Q: The target is the alkyl hydroperoxide reductase AhpD from Paenibacillus.

Target sequence: MKLRLNYRTASLQVFQAMTNLQKASSDSSLDIVLQELIKIRVSQINGCAFCLDMHAKDLMKHGDYGNHIVLLNAWREAPIYTEEQRAALALAEAVTLISEQGVPEDVYAEARKHFDEKEFMELILAINTINSWNRIAISTGMFPGCFS

Starting nanobody, numbered sequentially like the target: QVQLQESGGGLVQPGGSLRLSCAASGFPVILYIMGWFRQAPGKEREFVAASNVLGKTTNYADSVKGRFTISTDNAKNTVYLQMNSLNSGDTAVYYCAAHDALRFRLTNPEFYDYWGQGTQVTVSS

In silico complex, binder last:
Amino acid sequence: MKLRLNYRTASLQVFQAMTNLQKASSDSSLDIVLQELIKIRVSQINGCAFCLDMHAKDLMKHGDYGNHIVLLNAWREAPIYTEEQRAALALAEAVTLISEQGVPEDVYAEARKHFDEKEFMELILAINTINSWNRIAISTGMFPGCFS
Amino acid sequence: QVQLQESGGGLVQPGGSLRLSCAASGFPVILYIMGWFRQAPGKEREFVAASNVLGKTTNYADSVKGRFTISTDNAKNTVYLQMNSLNSGDTAVYYCAAHDALRFRLTNPEFYDYWGQGTQVTVSS
């Protein structure tokens, strides 16, 4: 496979903007395992192989999360996820597919049971950031190992 | 092939200074998170400092804040660690490390993909 466009070198300004966005997202009070679950789920929805490979590996660095990864596409049917994780995953799906139904009130309300106003905005930033990476990766033809 | 090569370690008296260098090849340092870690005998590798030029970000472990400064020379593709006011607690092997900015995780060594061989710093009393 061949990279369509190297986003890192095509525009340093774009690279700088994405770096700053990622820095803001990484300066989060949210649990790291939760952040990786969001990144994996959003990448599944958008079909981003580069981001799926990266974040599945990153999640595994925090423990034996193989079953979490395998079941994530069907998280509603899997009891392995905490109520906090379920609320965040529902929000991540709604925000990713925002043109379909916006963010339904029951999704918002369930998220607010677990996340205060500051944390909720951190969730929105995390979801936006991974969606933005997915869009860059897919648009420029990135694949696992393309920068190796 | 990505490679990191540290230099500048040595023996120094308490209160003294050293500057460590990390020459990188195979990637431009300005695109990566560049970090310094250290490991004393029998201890785990610990975070010292990290920076990313494009993200205009620096971070230091509390134990080194105000004494150590990380910097970058883009023309030489080299990262430096200026260490001032050294004390015996700073004795360790110092490692340069790198990972891409997509993760932007500064302090956890598990996110760093590339590592140098290390350079010894010894602060003798």

A: The structures and binding effects that follow may be plausible, but all are computed rather than measured.

Q: What does the nanobody swap Leu102Met do?

A: It is predicted to strengthen binding, and the variant becomes the incumbent. In CDR3, methionine lies against target Phe50, Met54 and Trp133, just as leucine does. Its flexible, unbranched chain may fit this hydrophobic patch more comfortably.

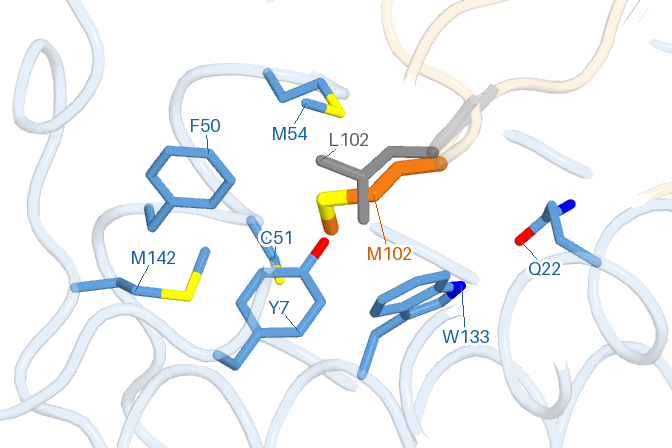
Leu102Met beside target Phe50, Met54 and Trp133, with the old side chain gray, the new one orange and target residues blue. These views use one predicted model apiece and draw its polar contacts as dashes; the text goes by what most predictions agree on, which may be fewer bonds.

Q: How about Tyr32Glu + Lys56Ser?

A: Binding is predicted to weaken sharply, so both are dropped. In CDR1, tyrosine's hydrogen bond to target Arg8 disappears, and glutamate sits against target Phe15 and Thr19, probably an awkward place for a charge. Binder Leu31 and Leu54 lose Phe15, while Ile30 gains Arg8 and Ala101 gains Phe15. Position 56 in CDR2 makes no lasting contact either way, so suspicion falls on Glu32.

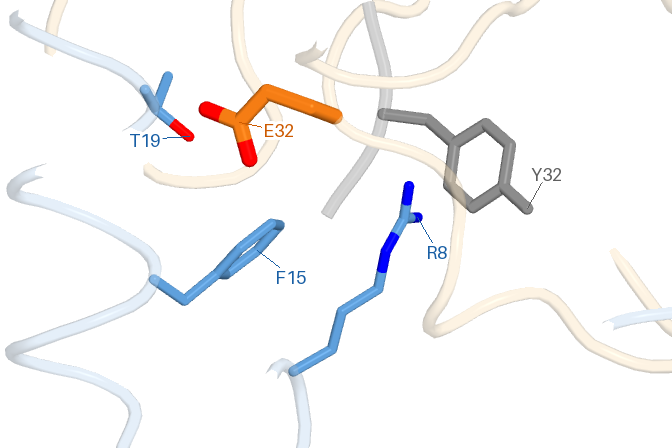
Tyr32Glu with target Arg8, Phe15 and Thr19.

Q: And Phe104Ile + Phe111Leu?

A: The pair is predicted to destabilize the complex severely and is discarded. In the incumbent's CDR3, Phe104 rests on target Thr19, Gln22 and Lys23, and Phe111 on target Asp58 and His62. The variant cannot be placed reliably, leaving unclear which ring is missed.

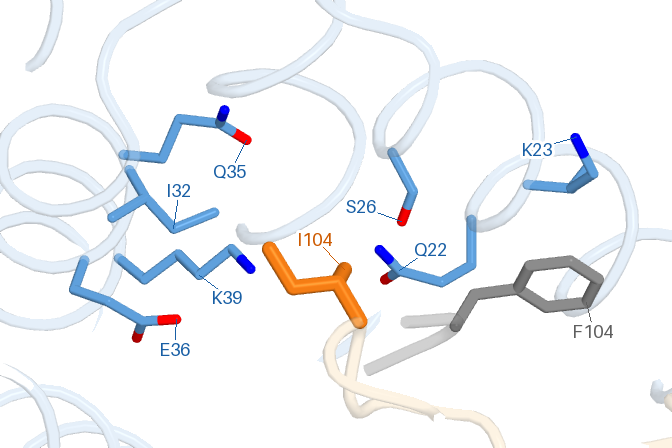
Phe104Ile with target Gln22, Lys23 and Ser26.

Q: What comes of Leu54Ile + Phe104Leu?

A: This variant is predicted to bind far more weakly and is set aside. Leu54 in CDR2 normally touches target Phe15 and makes a backbone hydrogen bond to target Gln16. Again no trustworthy arrangement emerges. Both failed placements involve losing Phe104, hinting that its flat ring matters.

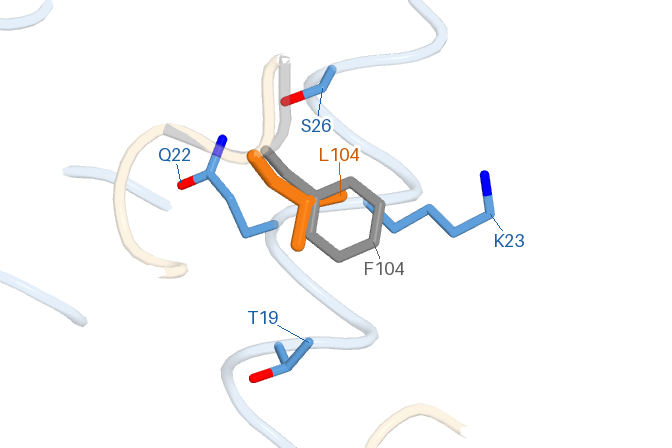
Phe104Leu with target Thr19, Gln22, Lys23 and Ser26.

Q: What about Tyr32Pro?

A: It is predicted to weaken binding greatly, with no dependable placement, so Tyr32 stays. Proline cannot supply tyrosine's hydrogen bond to target Arg8 and may distort CDR1. Glutamate lacks that bond too, suggesting it is important.

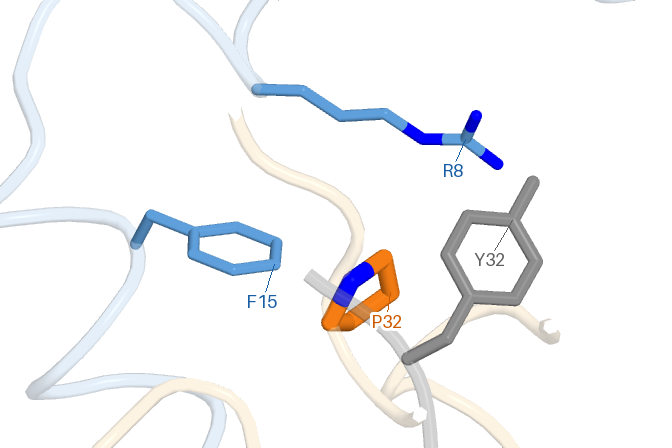
Tyr32Pro with target Arg8 and Phe15.

Q: How does Ala101Pro fare?

A: It is predicted to stabilize the complex and is carried forward. Alanine touches target Thr19, while proline also reaches target Phe15. The extra nonpolar contact, and perhaps a stiffer CDR3, apparently outweigh binder Thr57 leaving target Lys23.

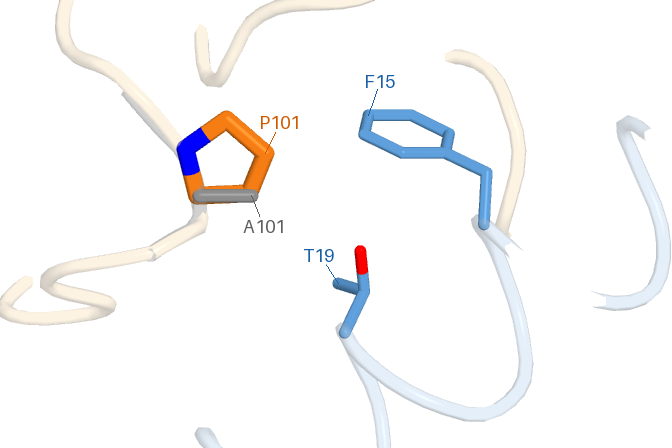
Ala101Pro with target Phe15 and Thr19.

Q: What happens with Met102Leu + Phe104Ser?

A: Predicted binding weakens drastically, and the incumbent stands. Leu102 keeps the same partners but undoes an earlier gain. Ser104 retains target Gln22, Lys23 and the backbone hydrogen bond to Ser26, yet loses Thr19. Binder Leu54 gains a hydrogen bond to target Gln16, while Tyr32 loses its bond to Arg8. Both swaps may contribute.

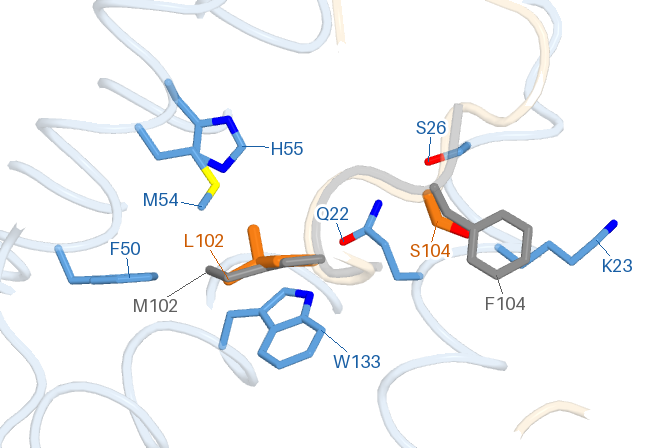
Met102Leu + Phe104Ser with target Gln22, Lys23, Ser26, Phe50, Met54 and Trp133.

Q: And Pro101Val + Arg103Tyr?

A: Together they are predicted to destabilize the complex badly, so neither is kept. Valine holds target Phe15 but loses Thr19. Tyrosine still lies on target Met54 and Asp58, without arginine's salt bridge to Asp58 or backbone hydrogen bond to Ser26. Those losses plausibly outweigh removing a positive charge near target Lys61, though the swaps' shares are unknown.

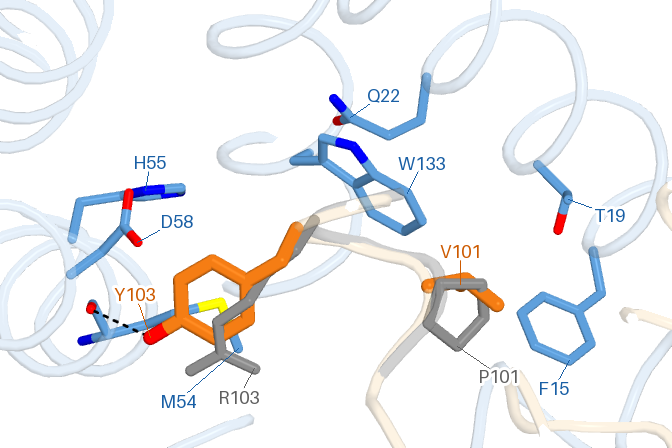
Pro101Val + Arg103Tyr with target Phe15, Thr19, Met54 and Asp58.

Q: What does Leu31Phe do?

A: The variant is predicted to bind more tightly and takes over as incumbent. Leucine in CDR1 touches target Arg8 and Phe15, and the larger ring extends to Thr9 and Leu12, probably covering this partly hydrophobic surface better. Binder Phe111 also picks up target Ile32, and binder Arg103 no longer sits close to target Lys61.

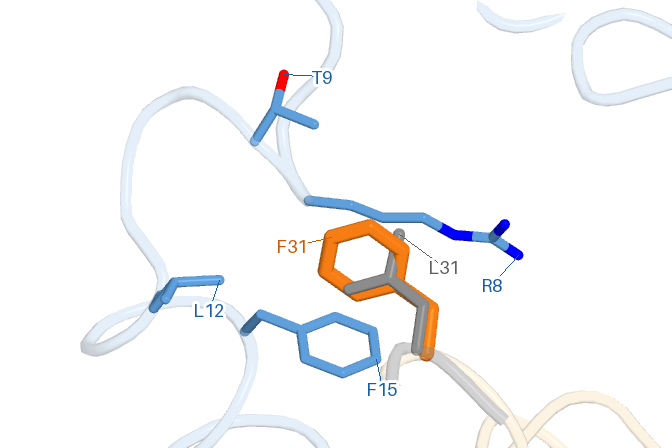
Leu31Phe with target Arg8, Thr9, Leu12 and Phe15.

Q: How about Gly55Ile + Leu106Pro?

A: They are predicted to strengthen binding, and both are retained. Glycine in CDR2 only grazes target Gln16, whereas isoleucine spreads across Gln16, Thr19, Asn20 and Lys23. Binder Thr57 regains Lys23, although Phe31 loses target Leu12, Pro101 loses Thr19, and Arg105 loses a backbone hydrogen bond. Ile55 looks the likelier contributor, but Pro106, despite lacking steady contact, could help by shaping CDR3.

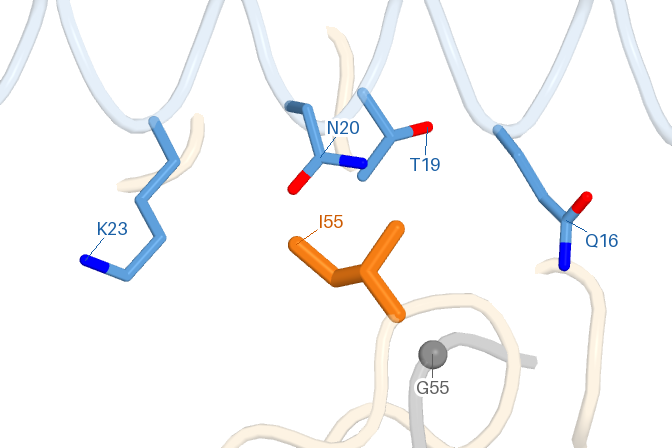
Gly55Ile with target Gln16, Thr19, Asn20 and Lys23.

Q: And Phe111Arg?

A: Predicted binding is essentially unchanged, so the incumbent remains. Phenylalanine lies against target Ile32, Asp58 and His62. Arginine gives up Ile32 but forms salt bridges with target Glu36 and Asp58 and a hydrogen bond to His62. The cost of shedding water from these charges may cancel the benefit.

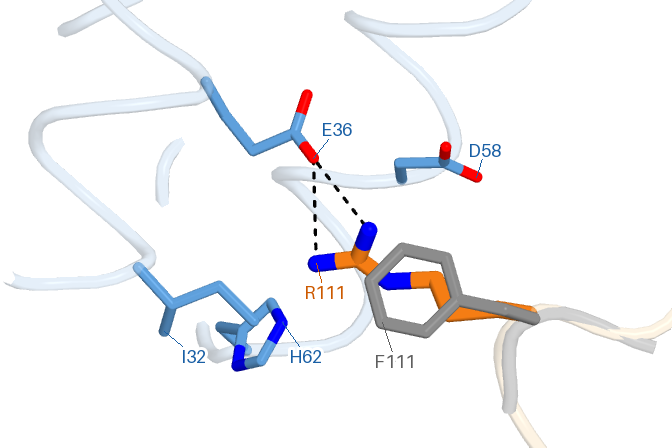
Phe111Arg with target Ile32, Glu36, Asp58 and His62.

Q: What comes of Thr57Asp + Phe111Leu?

A: This pair is predicted to stabilize the complex and joins the incumbent. In CDR2, aspartate keeps threonine's contact with target Lys23 and adds a salt bridge. Leu111 touches only target Asp58, releasing Ile32 and His62. Neither swap can be credited alone, but Leu111 being tolerated here casts further suspicion on Phe104Ile in their earlier pairing.

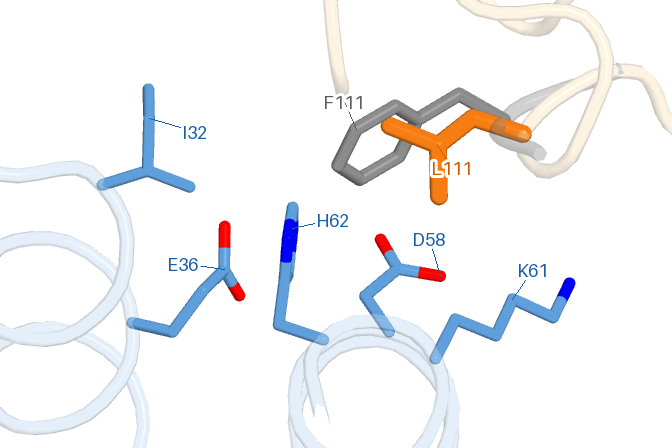
Phe111Leu with target Ile32, Asp58 and His62.

Q: What about Asp57Tyr?

A: It is predicted to bind about as tightly, and Asp57 stays. Tyrosine leans on target Lys23 without a salt bridge. That bridge therefore seems dispensable, perhaps because a ring along lysine's hydrocarbon chain compensates.

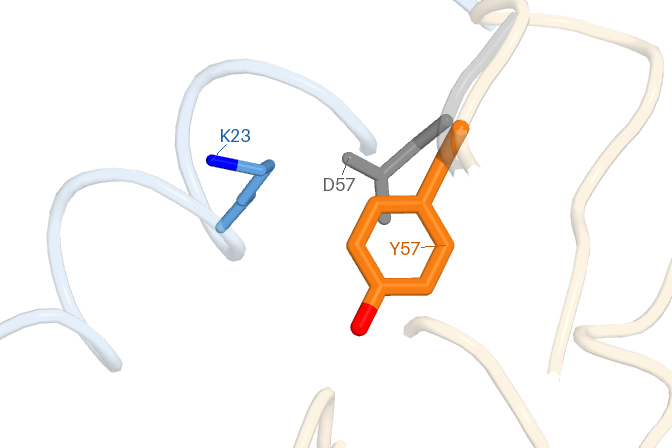
Asp57Tyr with target Lys23.

Q: How does Asp100Phe + Phe104Glu fare?

A: Binding is predicted to weaken steeply, and both are rejected. Position 100 in CDR3 trades its salt bridge with target Arg8 for contact with target Met54 and Phe147. Glu104 stays by target Lys23 and Ser26 but loses Thr19 and Gln22, and approaches the like-charged target Asp27. Binder Ile55 also loses target Gln16. Either swap could be costly.

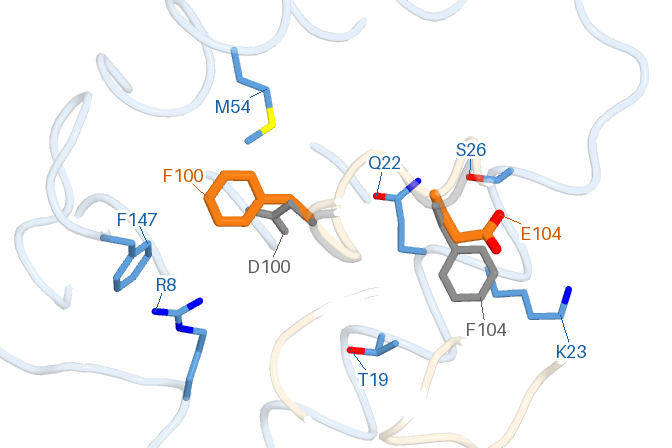
Asp100Phe + Phe104Glu with target Arg8, Thr19, Gln22, Lys23, Met54 and Phe147.

Q: And Glu110Leu?

A: No appreciable change in binding is predicted, so Glu110 is kept. Both residues at this CDR3 position rest against target Lys61 and hydrogen-bond to it through their backbone, which may explain why the charge matters little.

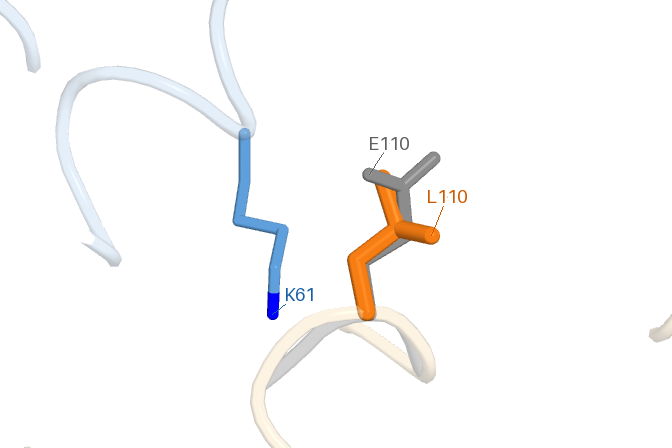
Glu110Leu with target Lys61.

Q: What does Leu54Tyr do?

A: It is predicted to weaken binding and is not adopted. Tyrosine keeps the backbone hydrogen bond to target Gln16 but shifts its packing from Phe15 and Gln16 to Leu12. Binder Phe31 regains Leu12, while Tyr32 loses its bond to target Arg8. Leucine's shape seems to suit this spot better.

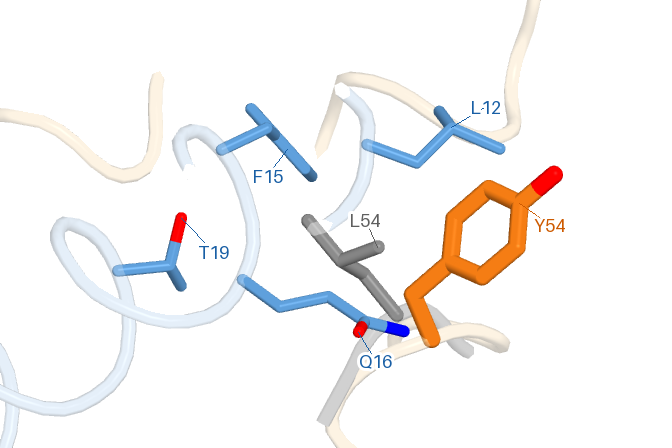
Leu54Tyr with target Leu12, Phe15 and Gln16.

Q: Which design is best overall?

A: The incumbent carrying Leu31Phe + Gly55Ile + Thr57Asp + Ala101Pro + Leu102Met + Leu106Pro + Phe111Leu. It is predicted to bind far more tightly than the starting nanobody, with a confidently modelled interface.

Final sequence: QVQLQESGGGLVQPGGSLRLSCAASGFPVIFYIMGWFRQAPGKEREFVAASNVLIKDTNYADSVKGRFTISTDNAKNTVYLQMNSLNSGDTAVYYCAAHDPMRFRPTNPELYDYWGQGTQVTVSS

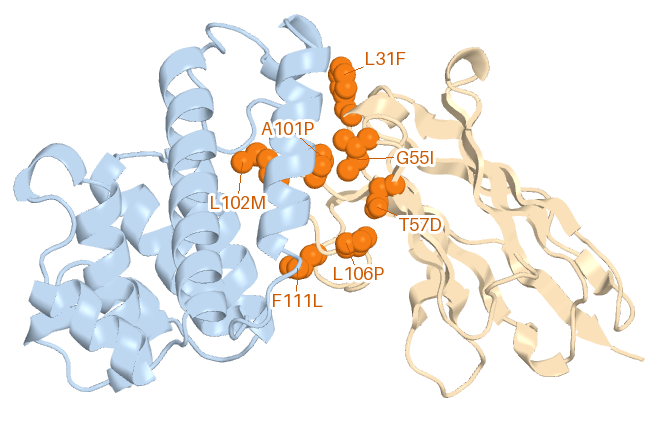
The whole final complex, with the target pale blue, the binder pale orange and side chains that differ from the start as orange spheres.

Q: What does this target want from a binder?

A: The predictions favor well-fitted nonpolar side chains on its helices. Binder Phe31, Leu54 and Pro101 surround target Phe15, and Met102 sits against target Phe50, Met54 and Trp133. Binder Ile55 covers target Gln16, Thr19 and Asn20, while Phe104 spans Thr19, Gln22 and Lys23. Among polar contacts, they favor keeping binder Tyr32 and Asp100 on target Arg8, and binder Arg103 on target Asp58. The evidence for positions 55, 100, 103 and 104 comes only from paired swaps.

Binder positions 57, 110 and 111 accept varied chemistry, and extra salt bridges bring no automatic gain. The predictions argue against tyrosine at 54, replacing Tyr32, and above all giving up the ring at 104, since every variant without it is predicted to bind far more weakly.